Researcher: The target is a DUF2924 domain-containing protein from Deinococcus.

Its sequence, possibly just one domain, is: MNIDIDFEVYKALTAELHDEHDTYNNVIRRLLGLHPSAQPAAAGPQASWFGYDVTLPVGTQLRTSYKKTERIGTVKADGLELDGEVYPSLSAAAISIVGQNTNGWTFWKYHDAATRSWKPMMALR

The starting minibinder is: QNYLNYEDGREIAKEIVKQGGELGRLAQIAVDKYNKYEKSDSDADYHEYMKAIDRINDVIYERQQ

Structure prediction before any mutation:
Amino acid sequence: MNIDIDFEVYKALTAELHDEHDTYNNVIRRLLGLHPSAQPAAAGPQASWFGYDVTLPVGTQLRTSYKKTERIGTVKADGLELDGEVYPSLSAAAISIVGQNTNGWTFWKYHDAATRSWKPMMALR
Amino acid sequence: QNYLNYEDGREIAKEIVKQGGELGRLAQIAVDKYNKYEKSDSDADYHEYMKAIDRINDVIYERQQ
Repeated sequence: MNIDIDFEVYKALTAELHDEHDTYNNVIRRLLGLHPSAQPAAAGPQASWFGYDVTLPVGTQLRTSYKKTERIGTVKADGLELDGEVYPSLSAAAISIVGQNTNGWTFWKYHDAATRSWKPMMALR
Repeated sequence: QNYLNYEDGREIAKEIVKQGGELGRLAQIAVDKYNKYEKSDSDADYHEYMKAIDRINDVIYERQQ
């Protein structure tokens, strides 16, 4: 749902943002005396263990298929969880599957909403 | 940026071969390694294919720096 507002209103709403994680919807809800949206919000906790200035939300699923077997890893705050074990890097998780040195940035894929496709993690760098 | 992954990299590499140049040559190597793997069904040949894909992605990355 969208509404049209003029620049003066836009500036006033912008001045009411608490920080870079706040939203205009929450500003409007506060001004109207409504409770904060149950679904709101800003991004949840973020993981940055990847390096290369890459961050992803905790809980993000990464996928791969090796020898026709699909594997899914879950992003945690401190690594990629695979089968109950957390690996400190994409490559460490990939090596646990492949059994030799493996480039985790090519091996693991993320879902890119803009293209609706799975892309290698290297595309985020 | 159209980095390759290992799962469908052979098919994407076939398209890159048509472009020619350095990437086309590297892509032909990846296709050839995958074709060898298809015949041998060996882990070693698959890993050589993976290295060839990594090489293509390294060149793509370097060109963007």

Modeller: Every structure and outcome we discuss is a computational prediction, not a measurement.

Researcher: What does D54N do to the binder?

Modeller: It comes out ahead in the prediction and becomes the reference. Position 54, in helix 3, only grazes the target's N103 and T106 with either side chain. Elsewhere, binder D8 gains a salt bridge with target K109 and binder M50 meets target T102, while binder Y3 and Y61 lose target A123 and M122, respectively. Removing a charge beside neutral residues may help, but the local contacts don't explain the gain.

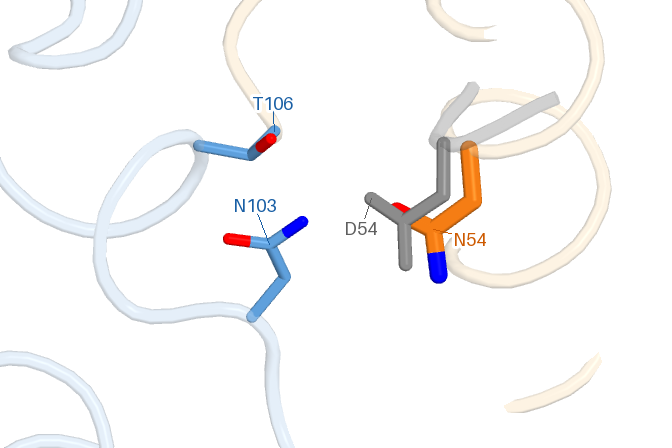
D54N near target N103 and T106, with the old side chain gray, the new one orange and target residues blue. These views use one predicted model apiece and draw its polar contacts as dashes; only those that persist from model to model count as bonds in the text.

Researcher: What about Y3L/M50N?

Modeller: The pair ranks better, so it carries forward. In the binder's N-terminal loop, Y3 touched the target's M122, whereas leucine reaches both M122 and A123. In helix 3, N50 keeps little of methionine's contact with target T102. Binder Y6 now lies against target T102 and N103 and forms a backbone-to-backbone hydrogen bond with T106, although binder D43 loses its salt bridge to target K67 and binder H47 loses target Q100. Leucine plausibly suits its nonpolar partners, but neither substitution can be credited separately.

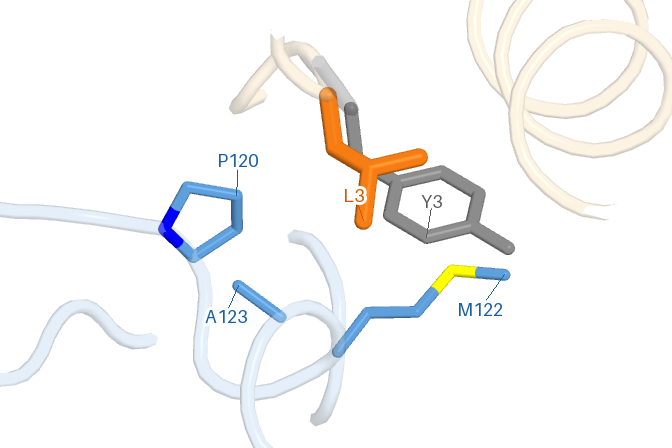
Y3L beside target P120, M122 and A123.

Researcher: How does Y61E fare?

Modeller: It falls far behind in the prediction. In the reference, this helix 3 tyrosine rests against the target's M122 and R125, while glutamate finds no steady partner. The pose shifts: binder L3 leaves target M122 and A123, binder N5 leaves target K109, and both meet target T106. The ring probably helps position the binder by covering the methionine, a job a carboxylate does poorly.

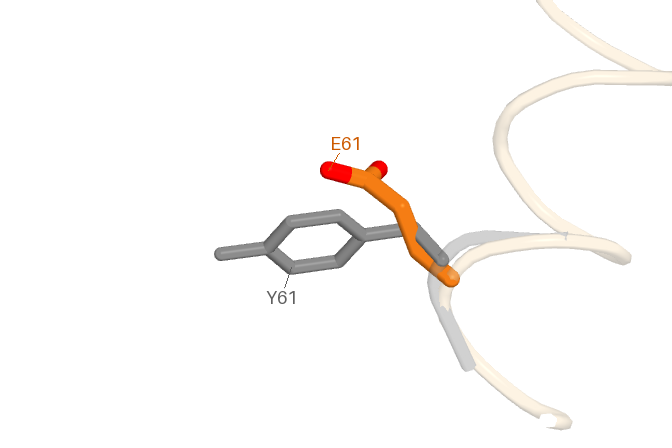
Y61E, with the old binder laid onto the new pose and no target residue close enough to draw.

Researcher: And L3F/E7K?

Modeller: That is predicted to be very damaging, with no reliable placement of the binder. L3 sat against the target's M122 and A123, and loop residue E7 touched target S65 and formed a salt bridge with K109. Putting lysine opposite lysine could turn attraction into repulsion, though the phenylalanine may contribute too.

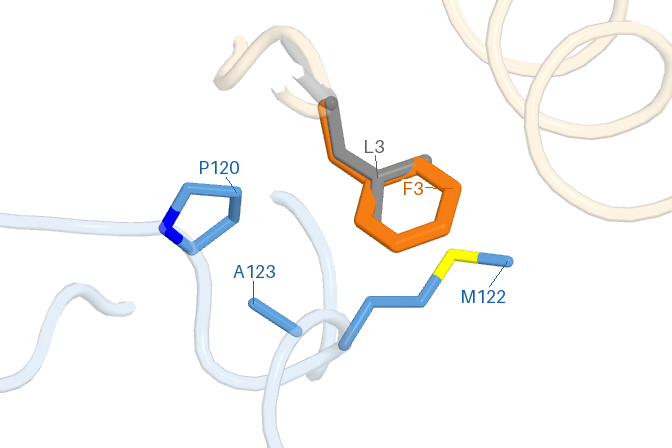
L3F near target P120, M122 and A123, with the variant laid onto the earlier pose.

Researcher: What happens with L3W?

Modeller: It ranks far worse, and the binder's position becomes uncertain. Tryptophan may be too bulky for leucine's spot against target M122 and A123. Earlier designs accommodated tyrosine here, so I wouldn't infer that every ring is excluded.

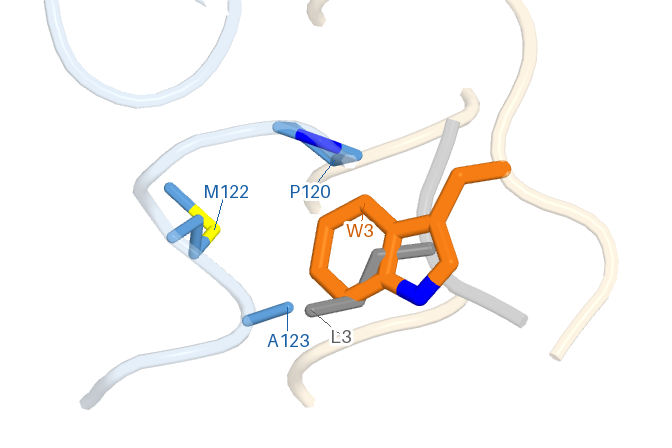
L3W beside target P120, M122 and A123.

Researcher: How about D43E?

Modeller: The prediction puts it far behind, without a dependable pose. Binder D43, in helix 3, made a backbone hydrogen bond to the target's Q100. Glutamate keeps the charge and could in principle make that bond, so the contact doesn't explain the loss. Side-chain length may matter here.

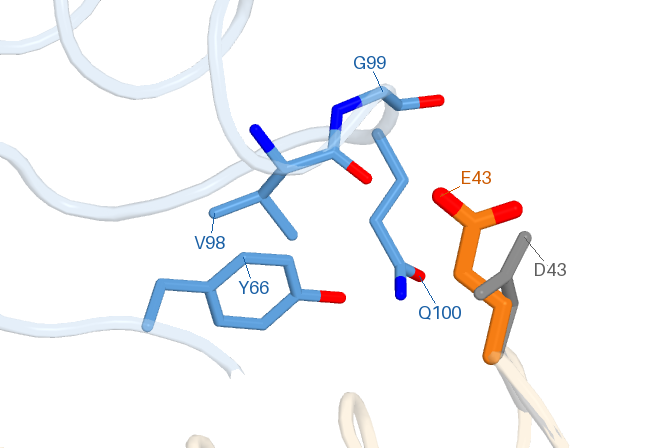
D43E near target Y66, V98, G99 and Q100, with the variant overlaid on the earlier pose.

Researcher: Where does L4F/E7Q land?

Modeller: Far below the reference, with no clear predicted binding mode. Binder L4, in the N-terminal loop, only brushed the target's T106 and P120. Glutamine at 7 keeps roughly glutamate's shape but lacks the charge that paired with target K109. Either that loss or the added ring could be responsible.

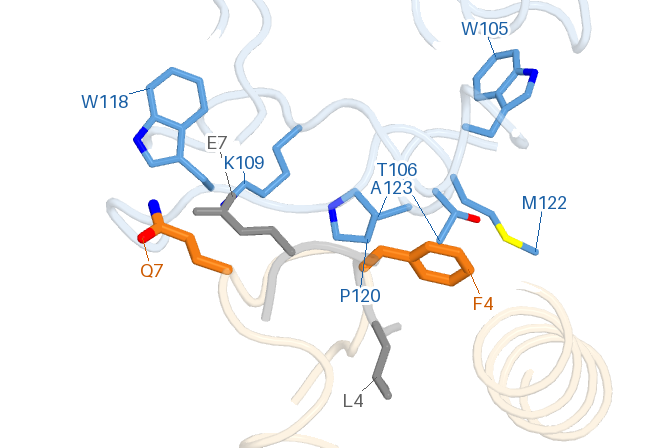
L4F/E7Q overlaid on the earlier pose, with target residues including T106, K109 and P120.

Researcher: What does Y37K do?

Modeller: It ranks worse. The tyrosine, in binder helix 2, lightly touched the target's K67, and lysine makes no lasting contact. Binder Y46 also trades its contact with target V98 for one with K67. A positive charge near K67 may be unwelcome, or the ring may have supported neighbouring binder residues.

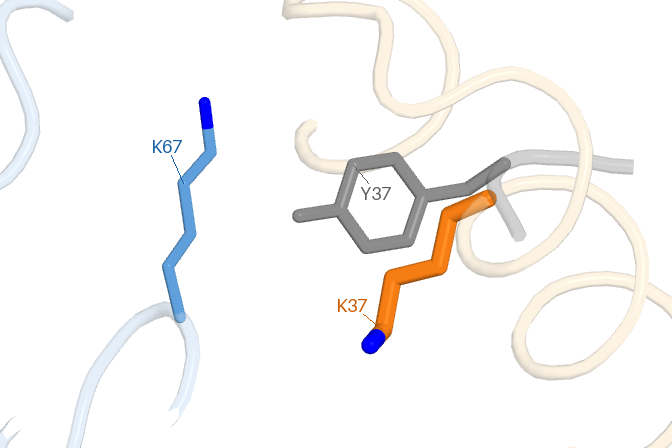
Y37K beside target K67.

Researcher: And D41Q?

Modeller: It is predicted to be severely damaging, and no trustworthy pose emerges. D41, in the binder loop before helix 3, formed a salt bridge with the target's K67. Neutral, longer glutamine cannot reproduce that pairing, which suggests the short acid helps secure this part of the interface.

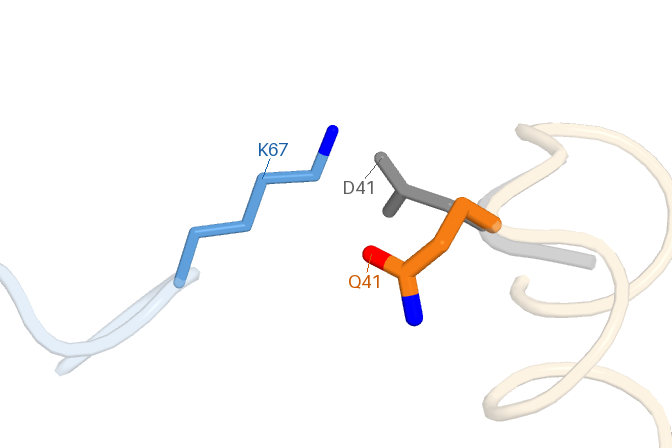
D41Q near target K67, with the variant laid onto the earlier pose.

Researcher: What comes of N5Q?

Modeller: The variant ranks far worse and cannot be placed with confidence. Asparagine, in the binder's N-terminal loop, nestled against the target's K109 and P120. Glutamine offers the same amide on a longer chain, so crowding is a plausible cause.

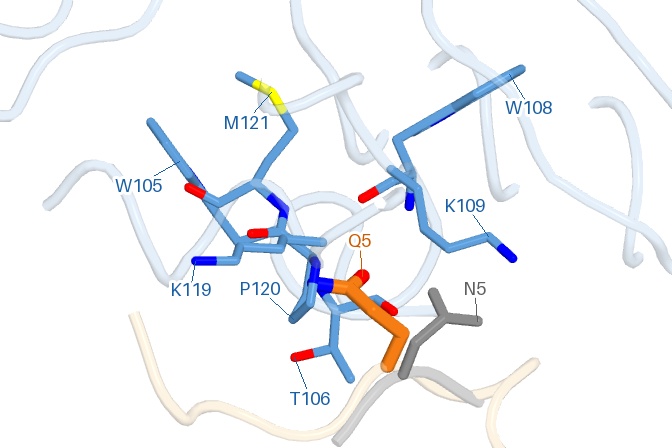
N5Q overlaid on the earlier pose, with target residues including T106, K109 and P120.

Researcher: And N5A?

Modeller: Alanine is predicted to be advantageous, and this variant becomes the reference. It keeps the contacts with target K109 and P120, so the amide appears unnecessary. Binder E7 now also lies against target K109, and binder D43 against target Q100. Together with N5Q, this suggests a tight spot where a small side chain lets the loop settle.

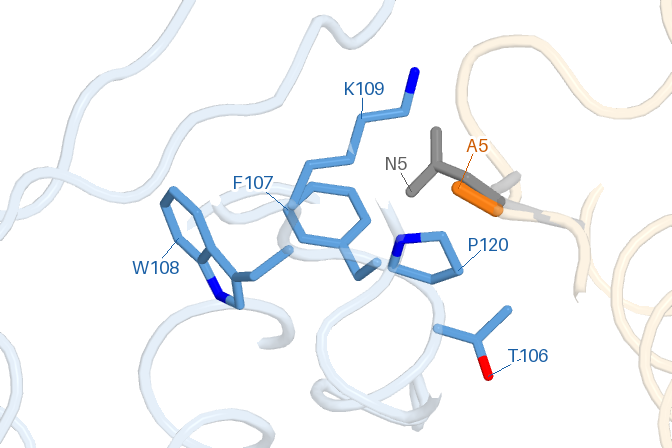
N5A beside target T106, F107, W108, K109 and P120.

Researcher: How does L4A/E7Q compare?

Modeller: It comes out far behind, with the predicted pose unresolved. In this reference, binder E7 forms salt bridges with both R63 and K109 on the target's strands, and glutamine can make neither. Alanine also trims binder L4, which skimmed target T106 and P120. E7Q is common to both variants at position 4, making it a suspect, but neither isolates it.

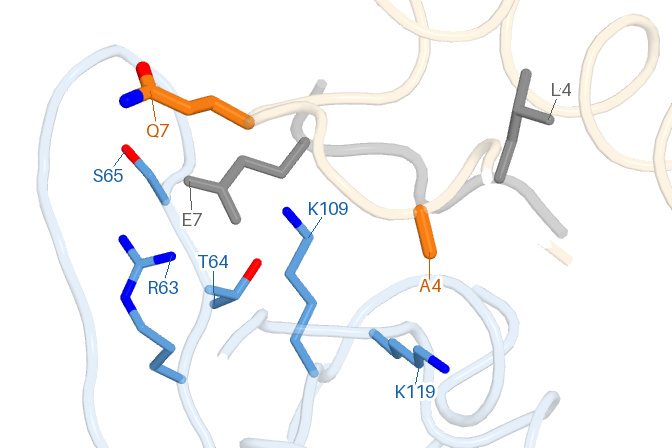
L4A/E7Q overlaid on the earlier pose, with target residues including R63, S65 and K109.

Researcher: What about Y6W/D43T?

Modeller: The prediction finds this highly damaging and gives no convincing arrangement. Binder Y6 fitted against the target's T102, N103, T106 and F107, with its backbone bonded to that of T106. Binder D43 touched and hydrogen-bonded to target Q100. A larger ring or a branched, neutral threonine could disturb either site, and their effects can't be separated.

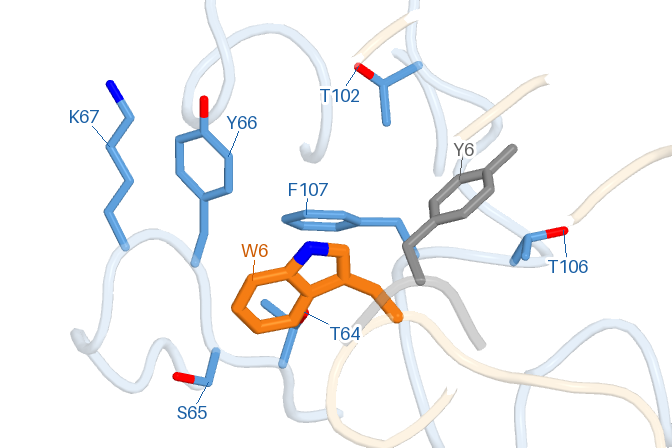
Y6W near target residues including T102, T106 and F107, with the variant laid onto the earlier pose.

Researcher: And Y6F/D41E?

Modeller: It ranks far worse, though it keeps a pose. Phenylalanine still meets the target's N103, T106 and F107, but loses T102 and the backbone hydrogen bond. Glutamate at 41 only grazes target K67, where aspartate formed a salt bridge, and binder D43 loosens against target Q100. Both sites deteriorate, so the missing hydroxyl and the longer acid are each possible causes.

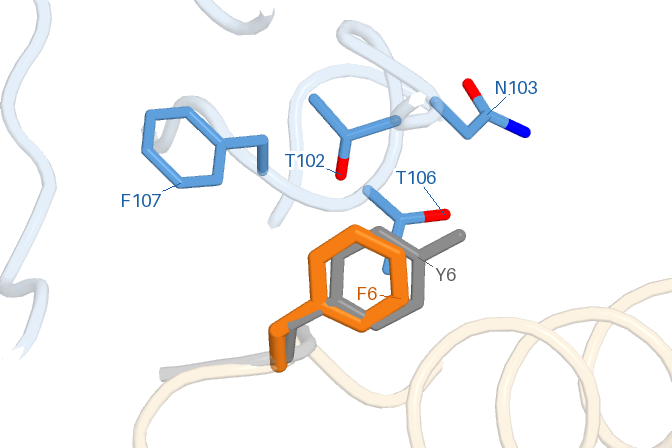
Y6F beside target T102, N103, T106 and F107.

Researcher: What does E7S give?

Modeller: A large drop in the ranking, and no settled pose. Serine is too short and lacks the charge to replace glutamate's salt bridges with target R63 and K109, and it offers less surface to target S65. This single substitution supports the idea that E7 anchors the loop.

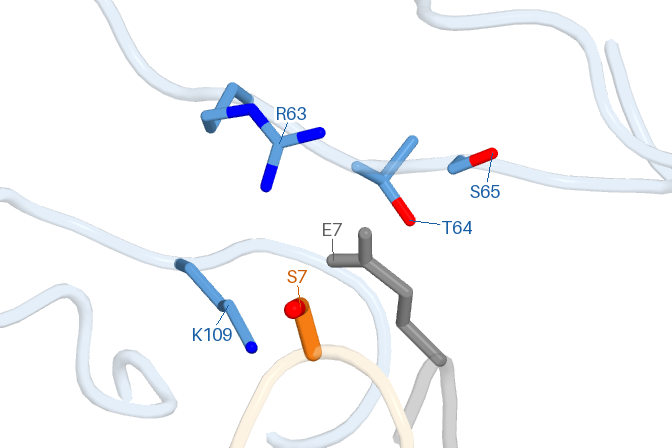
E7S near target R63, T64, S65 and K109, with the variant overlaid on the earlier pose.

Researcher: How does A5F/Y6T do?

Modeller: It trails far behind in the prediction, which leaves the binder's placement in doubt. Phenylalanine adds bulk where alanine fitted against target K109 and P120, while threonine removes the ring that covered target T102, N103, T106 and F107. Crowding at one position and lost coverage at the other are both plausible.

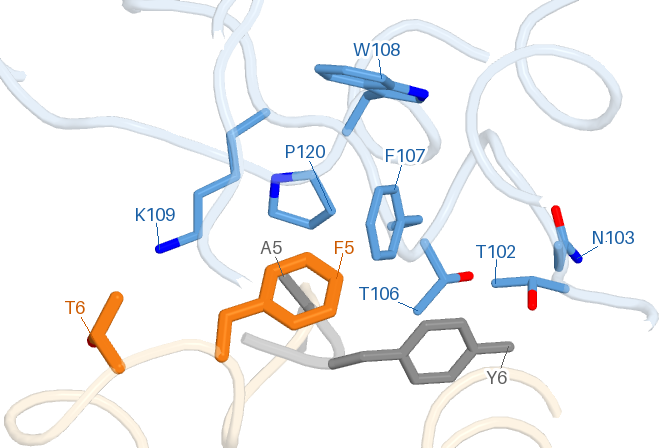
A5F/Y6T overlaid on the earlier pose, with target residues including T106, F107, K109 and P120.

Researcher: What about Y6L?

Modeller: Leucine ranks far worse. It retains the contacts with target T106 and F107 and the backbone hydrogen bond, but loses T102 and N103. Binder N54 gains a hydrogen bond to target N103 and binder N57 touches target M122, apparently without compensating. Tyrosine's reach toward the target's polar loop seems to matter, beyond simply being hydrophobic.

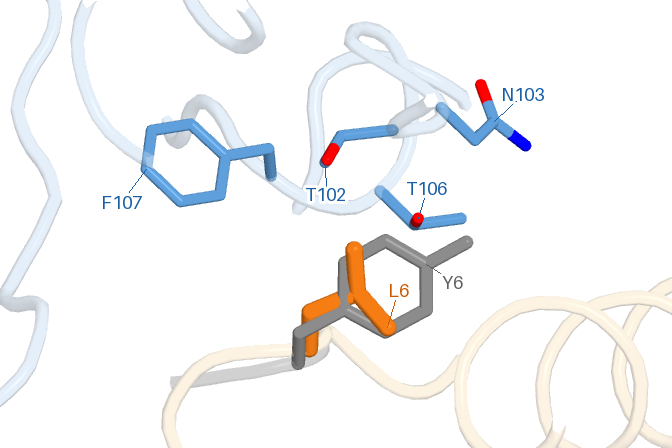
Y6L beside target T102, N103, T106 and F107.

Researcher: And L4F on its own?

Modeller: It is predicted to be strongly damaging, with no credible pose. Leucine's faint contacts with target T106 and P120 don't explain that, though a ring might distort the loop. It also means the L4F/E7Q result cannot be blamed on E7Q alone.

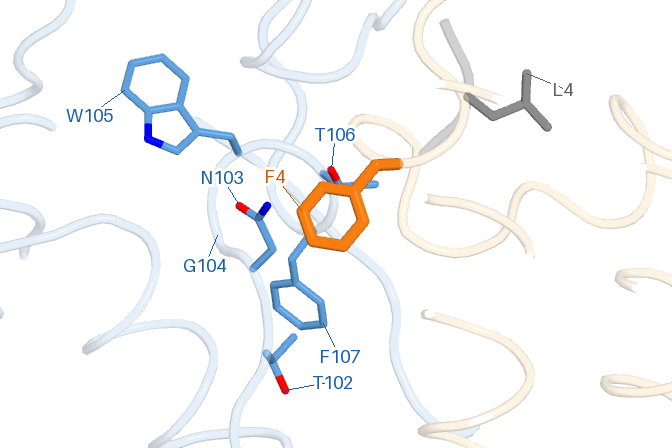
L4F near target residues including N103, W105 and T106, with the variant laid onto the earlier pose.

Researcher: How does E7W turn out?

Modeller: It ranks far worse, and the prediction cannot locate the binder reliably. Tryptophan puts an uncharged, bulky ring where glutamate touched target S65 and bridged R63 and K109. Since small serine also fares badly, the missing charge is the likelier common cause.

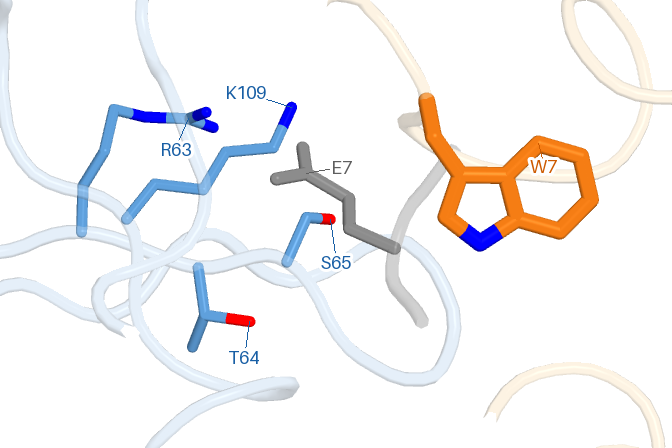
E7W near target R63, T64, S65 and K109, with the variant overlaid on the earlier pose.

Researcher: Which design is best overall?

Modeller: The one carrying Y3L/N5A/M50N/D54N. It ranks far better than the start, and its interface is predicted with confidence.

Its sequence is: QNLLAYEDGREIAKEIVKQGGELGRLAQIAVDKYNKYEKSDSDADYHEYNKAINRINDVIYERQQ

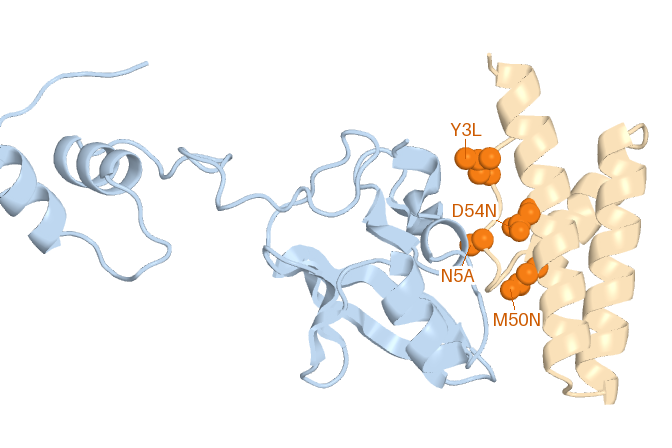
The final complex, with the target pale blue, the binder pale orange and side chains that differ from the start as orange spheres.

Researcher: What does this target want from a binder?

Modeller: The predictions favor a closely fitted N-terminal loop. That means leucine at 3 against target M122 and A123, leucine retained at 4, and a small residue at 5 against target K109 and P120. Position 6 favors tyrosine, spanning target T102, N103, T106 and F107 with a backbone bond to T106. Glutamate at 7 pairs with target R63 and K109, and binder D8 joins it at K109.

Further along, they favor aspartate at 41 for target K67 and at 43 beside target Q100, with tyrosine kept at 37. Binder Y61 covers target M122, and binder Y46 meets target Y66 and V98, although Y46 and D8 are untested by substitution. Asparagine is preferred to aspartate at 54, while asparagine at 50 is supported only alongside Y3L.

The predictions argue against tryptophan at 3, extra bulk at 4 or 5, leucine at 6, removing the charge at 7 or 41, lengthening the acid at 43, lysine at 37 and glutamate at 61. Even substitutions as conservative as N5Q and D43E can cost the modelled pose.